Mutational analysis of a minibinder against the thioesterase YigI

The target was the medium/long-chain acyl-CoA thioesterase YigI from Paenibacillaceae.

Target sequence: MDATNPETKLPAEFEIWKEKAESTFWGLLGCEFEELTDKQITVSLDIKPHHLNLIGILHGGVHATMMDSAMGLMAMIARPRESVVTTNLNLHYVAPTGQGRIIVTAELVHMSRKLVNTQAYARTGDGELLAFGTGTFRVIEPKAPVPADDHN

Starting binder sequence: DDDDDDDDEEFRRILVRLIRKLKSLGLPFEIAFKFVIAPKIMSPEEALAAMEAFLKEHGFDEDPDVKALIAELREVVRRLQ

A model of the two together, with the target as the first chain:
């Protein structure tokens, strides 16, 4: 490996986390994290041909993955010491797109002891609305998280 | 009950500010995500210790804003115990 490339010298712990993220559906799609505030998270995707359906528009499942992921991240951050799981997604697709960058923002709407309710909007880079929806997440106690191996 | 909810919200706000600051200093999200996960899979004290060790190893602990945020987080973690 060429040692003159500084990006190849990341600590081993960083490489393990990066490999795990890339092996998930999030990583397979090429999703990226853009911004985090107290009540909002922003993620993005550069559309590639394999994201498209048979008629050349962005697959509804890609929209769903991005919105569920953004809303789920928002819920995870809202409940820092507890696990959350998706119990409902209600999504509405209002305009097609087949190229460019998709920006998804997710926001906290309301939180009770056992439920986190969020909303999300998917837009083009120019701000045109493509889809929107809501997500409900149930708060659960972590039972037995799978610990990361030191070397794996 | 009410004290736990207030402390958890404070923990969250400080954590968000820390992640935002680290991102502004160049920390990739894939690595900052570890800071989101740690308090879910280990105690708040263990999570803080892991964060502090990481920040020191990579020189982030020298940033004045990072120092201040870690001090705030340490105080909240003490109360969560």
């Amino acid at each position: 490996m060429d040692a003159t490339n500084p990006e190849t010298k990341l600590p081993a712990e960083f490489e393990i986390w990066k490999e795990k993220a890339e092996s998930t559906f999030w990583g397979l799609l090429g999703c990226e994290f853009e911004e985090l505030t107290d009540k909002q998270i922003t993620v993005s995707l550069d559309i590639k041909p394999h994201h498209l359906n048979l008629i050349g528009i962005l697959h509804g499942g890609v929209h769903a993955t991005m919105m569920d992921s953004a809303m789920g991240l928002m819920a995870m951050i809202a409940r820092p010491r507890e696990s959350v799981v998706t119990t409902n997604l209600n999504l509405h697709y209002v305009a097609p797109t087949g190229q460019g960058r998709i920006i998804v923002t997710a926001e906290l709407v309301h939180m009770s002891r056992k439920l986190v309710n969020t909303q999300a909007y998917a837009r083009t880079g120019d701000g045109e609305l493509l889809a929107f929806g809501t997500g409900t997440f149930r708060v659960i106690e972590p039972k037995a998280p799978v610990p990361a191996d030191d070397h794996n | 009950d009410d004290d736990d909810d207030d402390d958890d919200e404070e923990f969250r706000r400080i954590l968000v500010r820390l992640i935002r600051k680290l991102k502004s200093l160049g920390l990739p999200f894939e690595i900052a995500f570890k800071f989101v996960i740690a308090p879910k899979i280990m105690s708040p004290e263990e999570a803080l210790a892991a964060m502090e060790a990481f920040l020191k190893e990579h020189g982030f602990d020298e940033d004045p804003d990072v120092k201040a945020l870690i001090a705030e987080l340490r105080e909240v973690v003490r109360r969560l115990q």

All structures and binding outcomes described here were computed rather than measured.

In the first round, carrying aspartate 8 to valine, the binder was predicted to attach far less firmly. Asp8, on its first helix, had formed a salt bridge with target Arg81, which valine could not do. The variant had no reliable binding mode, so it was unclear whether the lost bridge or the valine itself was responsible. The starting design remained the baseline.

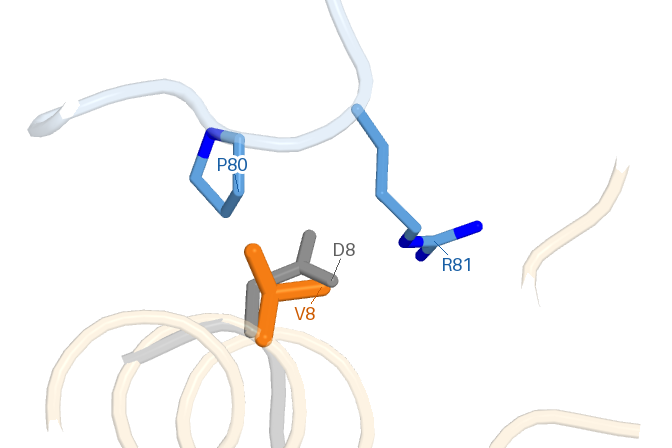
Aspartate 8 to valine, overlaid on the earlier pose near target Pro80 and Arg81, with the old side chain gray, the new one orange and target residues blue. Here and below, any dashes link polar atoms that lie close in one sampled model; the discussion ignores those that don't recur across predictions.

Mutating arginine 12 to phenylalanine strongly destabilized the modelled complex. From the first helix, Arg12 had hydrogen-bonded to the backbone of target Asp38 while lying against Ile77, Ala78 and Pro80. Phenylalanine offered no hydrogen-bond donor, perhaps explaining why the variant could not be placed with confidence. It was discarded.

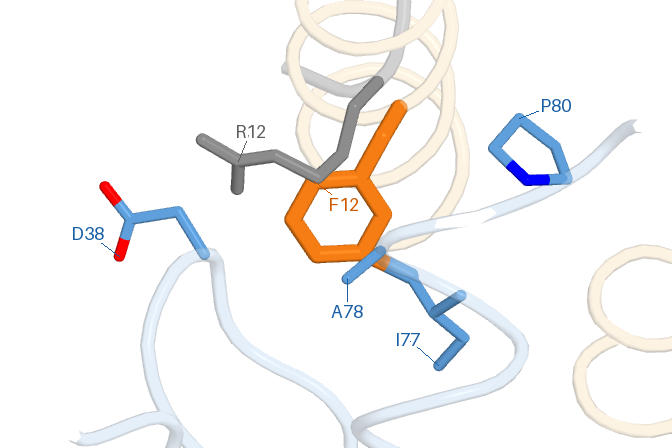
Arginine 12 to phenylalanine, with target Asp38, Ile77, Ala78 and Pro80.

For isoleucine 37 to leucine, the computed verdict was neutral. This second-helix position exchanged packing against target Trp17 for a glancing contact with Met76, and binder Arg12 lost target Pro80. The similar hydrophobic side chain appeared to be tolerated, but the baseline kept isoleucine.

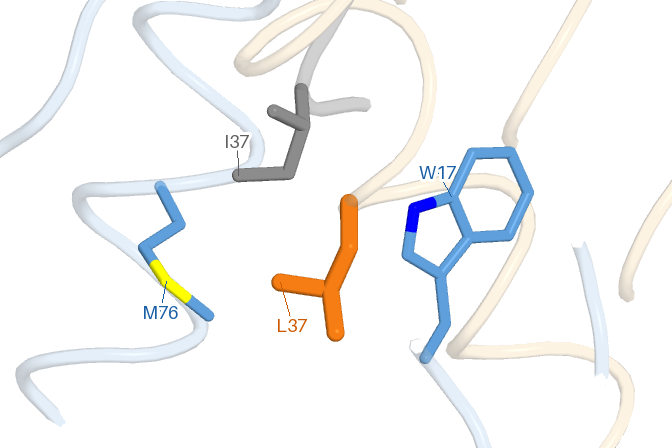
Isoleucine 37 to leucine, with target Trp17 and Met76.

Arginine 12 to tyrosine was predicted to impair binding severely. No dependable pose emerged, and the mutation was dropped. Even with a hydroxyl group, a rigid ring apparently could not reproduce arginine's combination of packing and hydrogen bonding to target Asp38.

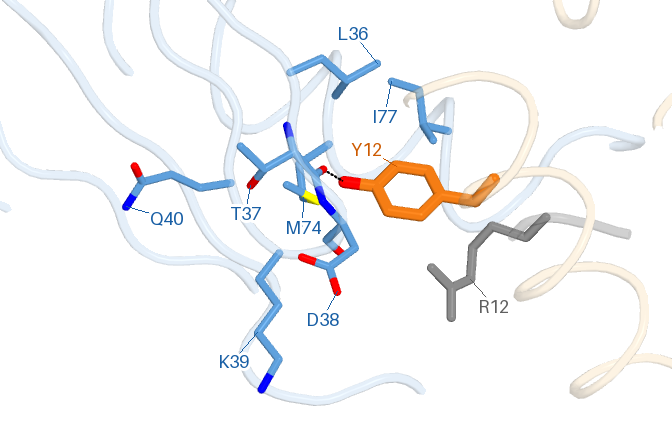
Arginine 12 to tyrosine, with target residues Leu36 to Gln40, Met74 and Ile77.

With lysine 40 changed to isoleucine, the binder was expected to attach less firmly, and its placement became uncertain. Lys40, on the second helix, had hydrogen-bonded to the backbone of target Met76, Arg79, Pro80 and Glu82, where a helix gives way to a loop. An ammonium group suits the exposed carbonyls of such a site, whereas isoleucine cannot bond to them. Lysine was retained.

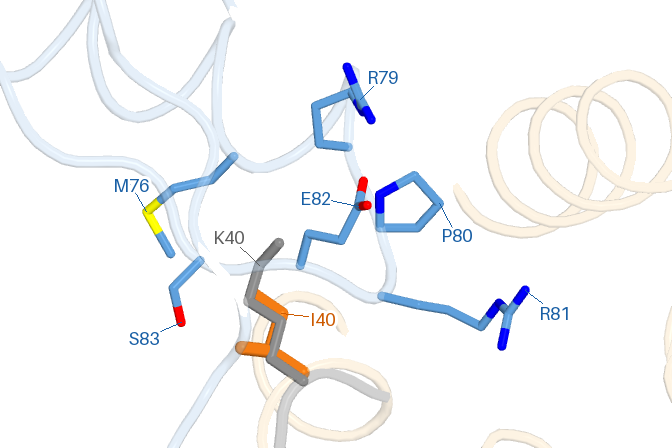
Lysine 40 to isoleucine, overlaid on the earlier pose, with target Met76 and Arg79 to Ser83.

The mutation of proline 39 to phenylalanine destabilized the predicted complex. Pro39, on the second helix, had only grazed target Pro80 and Arg81, and phenylalanine found no lasting partner. The binder shifted and gained packing against target Phe14, Trp17 and Phe33, so the contacts did not explain the loss. The baseline stood.

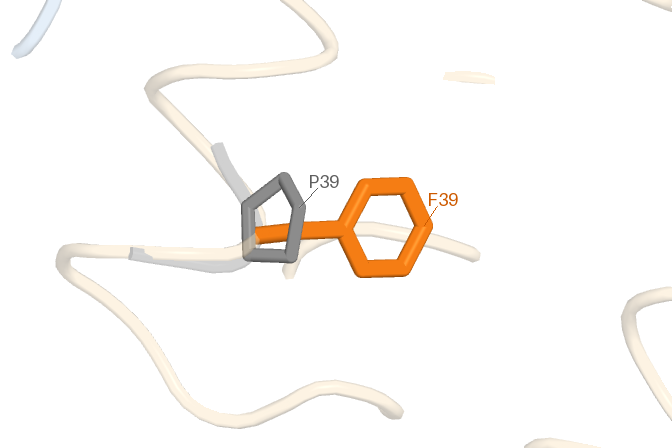
Proline 39 to phenylalanine, with the old binder overlaid on the new pose and no target residue near enough to draw.

Lysine 23 to glutamate was computed to be a large loss, leaving no credible pose, and was rejected. From the first helix, Lys23 had rested against target Phe33 and hydrogen-bonded to the backbone of Glu34. Reversing its charge plausibly introduced repulsion from this acidic strand, which also carries Glu35.

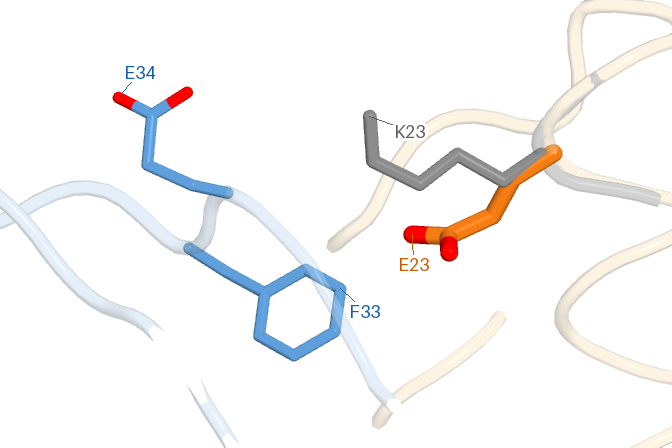
Lysine 23 to glutamate, overlaid on the earlier pose, with target Phe33 and Glu34.

Arginine 13 to lysine made essentially no difference to predicted binding. Lysine preserved the charge on the first helix and packed against target Asp38, which arginine had merely brushed, while binder Phe54 lost contact with target Phe14. The mutation was not adopted.

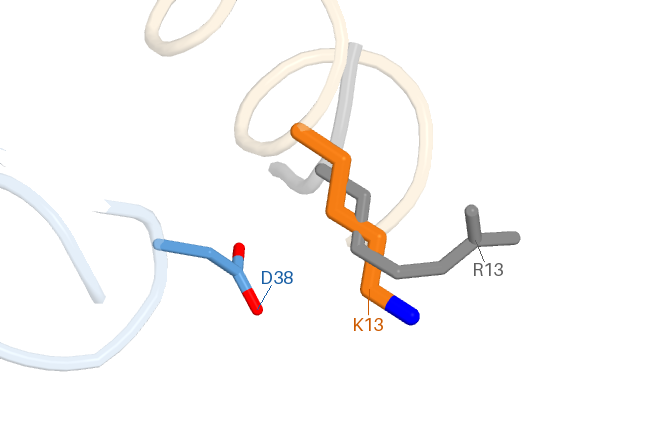
Arginine 13 to lysine, with target Asp38.

Carrying aspartate 8 to lysine, arginine 13 to alanine and proline 44 to glutamate, the binder was predicted to attach about as firmly as the baseline, which stayed in place. None of the new residues held a steady contact. Gone were the salt bridge from Asp8 to target Arg81 and the marginal contacts of Arg13 and third-helix Pro44 with target Asp38 and Arg81, respectively. In the shifted pose, new second-helix packing against target Phe33, Leu36 and Ile77 may have offset losses along the first helix. The Asp8 bridge was thus dispensable in this combination.

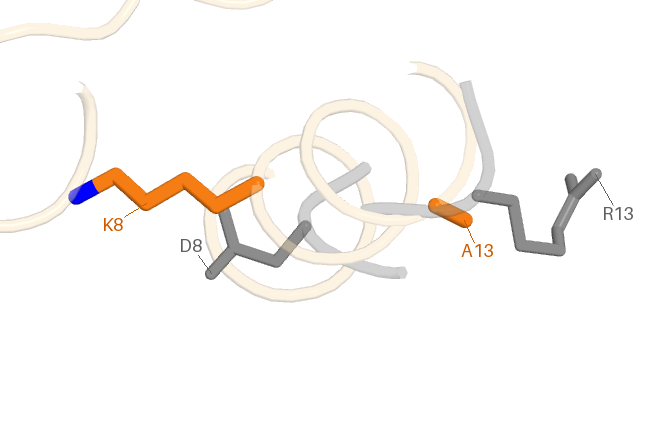
Aspartate 8 to lysine and arginine 13 to alanine, with the old binder overlaid on the new pose and no target residue near enough to draw.

Together, glutamate 30 to aspartate, phenylalanine 33 to histidine and lysine 34 to leucine destabilized the modelled complex. All lay on the second helix. Position 30 lost faint contacts with target Trp17 and Ala21, and position 33 moved from target Leu73 and Met76 to target Phe33. Position 34 gave up a salt bridge with target Glu13, kept Trp17 and added Leu10, Phe14 and Lys18. As the pose shifted, binder Arg12 also lost some packing. No single mutation could be blamed, and none was kept.

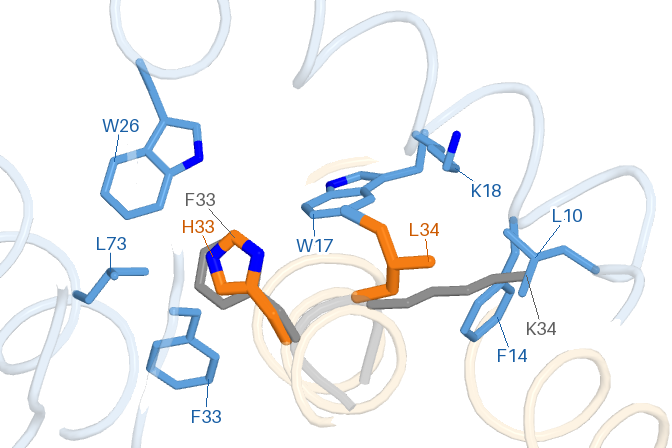
Lysine 34 to leucine and phenylalanine 33 to histidine, with the old binder overlaid on the new pose, near target residues including Phe14, Trp17, Phe33 and Leu73.

For lysine 40 to methionine, the computed verdict was a large loss, with no trustworthy pose, and the baseline was unchanged. Methionine is long and flexible like lysine but cannot donate hydrogen bonds to the target backbone. Taken with the isoleucine result, this suggested that the charged tip mattered more than shape.

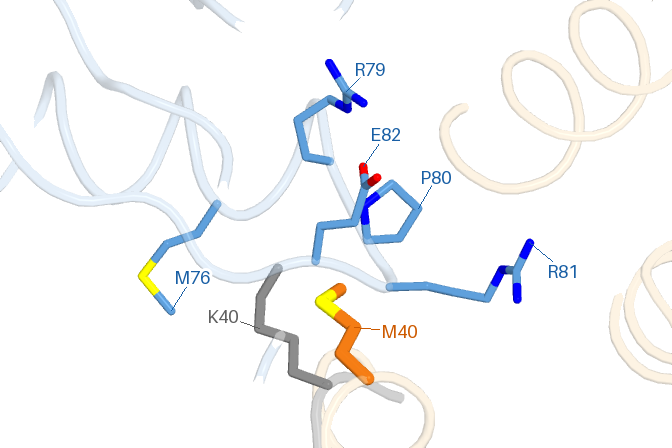
Lysine 40 to methionine, overlaid on the earlier pose, with target Met76 and Arg79 to Glu82.

Arginine 12 to asparagine was expected to impair binding greatly; it gave no reliable placement and was set aside. Asparagine can donate hydrogen bonds, but it is uncharged and was probably too short to span target Asp38 and the patch around Ile77. Like both aromatic replacements, it lacked arginine's pairing of reach and positive charge.

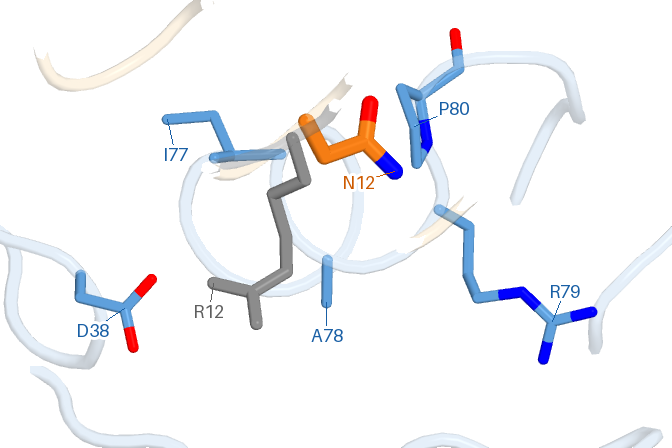
Arginine 12 to asparagine, overlaid on the earlier pose, with target Asp38 and Ile77 to Pro80.

With alanine 38 changed to valine, the binder was predicted to attach more firmly. Alanine had made no consistent contact from the second helix, whereas valine reached target Ile16 and Trp17, plausibly burying more hydrophobic surface. In the adjusted pose, binder Phe35 met target Trp17, binder Ile37 met target Met76, and binder Lys34 hydrogen-bonded to the backbone of target Glu19, although some packing against target Phe14 and Thr37 was lost. This variant became the baseline.

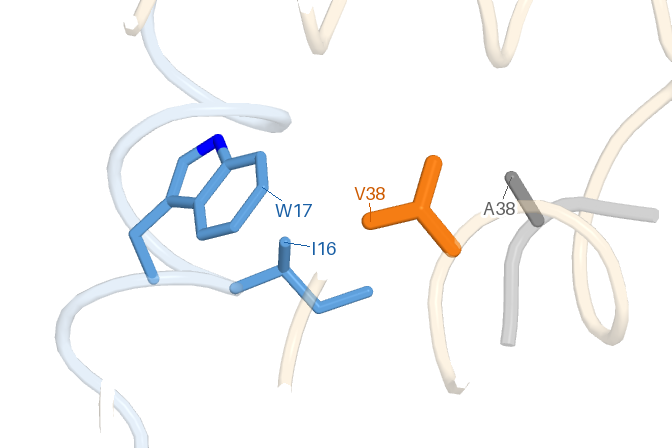
Alanine 38 to valine, with target Ile16 and Trp17.

Combining arginine 12 to phenylalanine, lysine 34 to phenylalanine and phenylalanine 60 to leucine strongly destabilized the predicted complex. Phe12 preserved packing against target Ile77, Ala78 and Pro80, but not the salt bridge that arginine now made with target Asp38. Position 34 left target Trp17 and Glu19 for Leu10 and Phe14 as the pose moved, while loop position 60 had no steady contact before or after. Earlier rounds pointed to the loss of Arg12 as a likely contributor, though this round did not isolate it. All three were discarded.

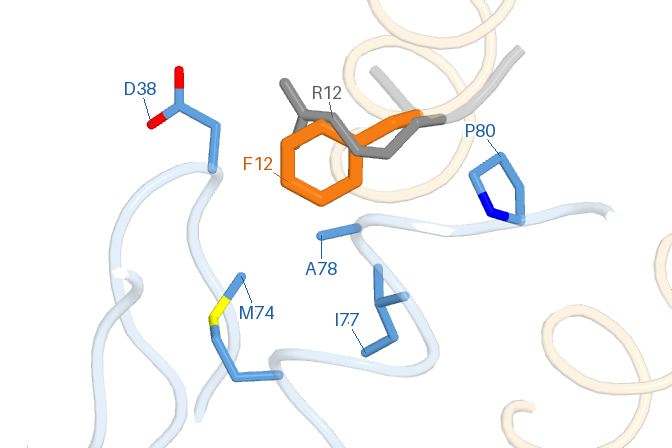
Arginine 12 to phenylalanine, with target Asp38, Met74, Ile77, Ala78 and Pro80.

For isoleucine 31 to aspartate, alanine 32 to leucine and phenylalanine 33 to leucine, the computed verdict was a gain. Along the second helix, position 31 lost a slight contact with target Trp17, Leu32 newly engaged target Phe33, and Leu33 only skimmed target Leu73, where phenylalanine had packed against both Leu73 and Ile77. The binder resettled, bringing its Phe29 onto target Trp26 and Leu73 and losing the hydrogen bond to target Glu19. Redistributed hydrophobic bulk may have improved the fit, but the contributions could not be separated. All three entered the baseline.

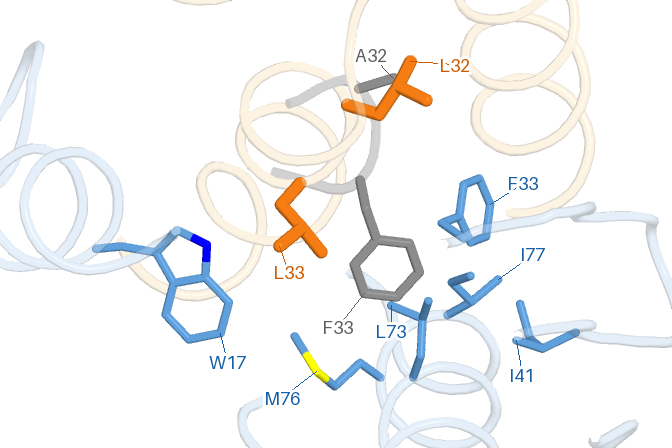
Phenylalanine 33 to leucine and alanine 32 to leucine, with target residues including Trp17, Phe33, Leu73 and Ile77.

Phenylalanine 11 to leucine was predicted to improve binding and was kept. On the first helix, leucine lay against target Pro80 and Arg81 just as phenylalanine had. Binder Lys23 lost its hydrogen bond to target Glu34, and binder Pro44 lost contact with target Arg81. A smaller side chain may have suited the target loop, but the contacts did not explain the gain.

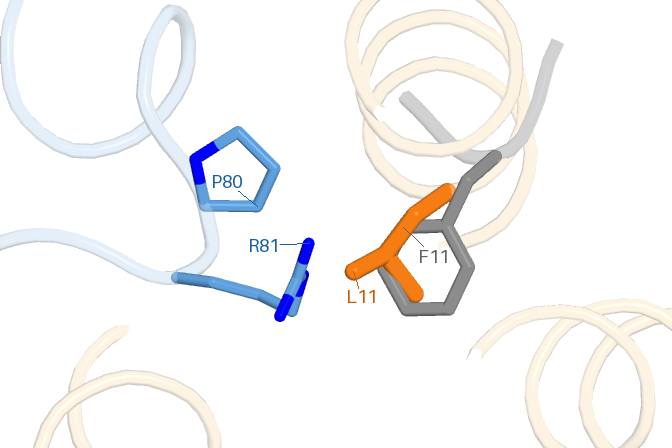
Phenylalanine 11 to leucine, with target Pro80 and Arg81.

The best design overall carried Leu11, Asp31, Leu32, Leu33 and Val38. It was predicted to bind far better than the starting design, with a confidently modelled interface.

Final binder sequence: DDDDDDDDEELRRILVRLIRKLKSLGLPFEDLLKFVIVPKIMSPEEALAAMEAFLKEHGFDEDPDVKALIAELREVVRRLQ

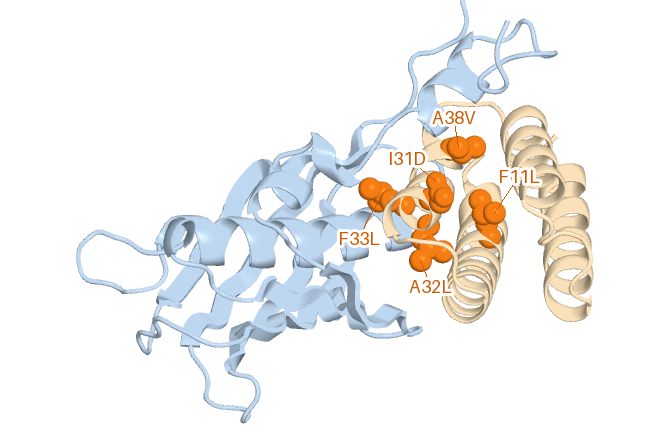
The whole final complex, with the target pale blue, the binder pale orange and side chains that differ from the start as orange spheres.

The predictions favored a binder with three long, positively charged side chains: Arg12 spanning target Asp38 and the patch of Ile77, Ala78 and Pro80; Lys23 beside target Phe33 and Glu34; and Lys40 bonding to the target backbone at Met76, Arg79 and Glu82. Hydrophobic packing accompanied them, with binder Val16 and Ile19 on target Leu36, and binder Phe29, Leu32, Val36 and Ile37 covering the target surface formed by Trp26, Phe33, Leu73, Met76 and Ile77. Binder Asp4 and Asp8 paired with target Arg81.

Leucine was preferred to phenylalanine at binder position 11, and valine to alanine at 38, although Val38 was not among the final contacts. Asp31, Leu32 and Leu33 were supported only as a set. The predictions argued against aromatic or short neutral residues at 12, glutamate at 23, hydrophobic replacements at 40, valine at 8 and phenylalanine at 39.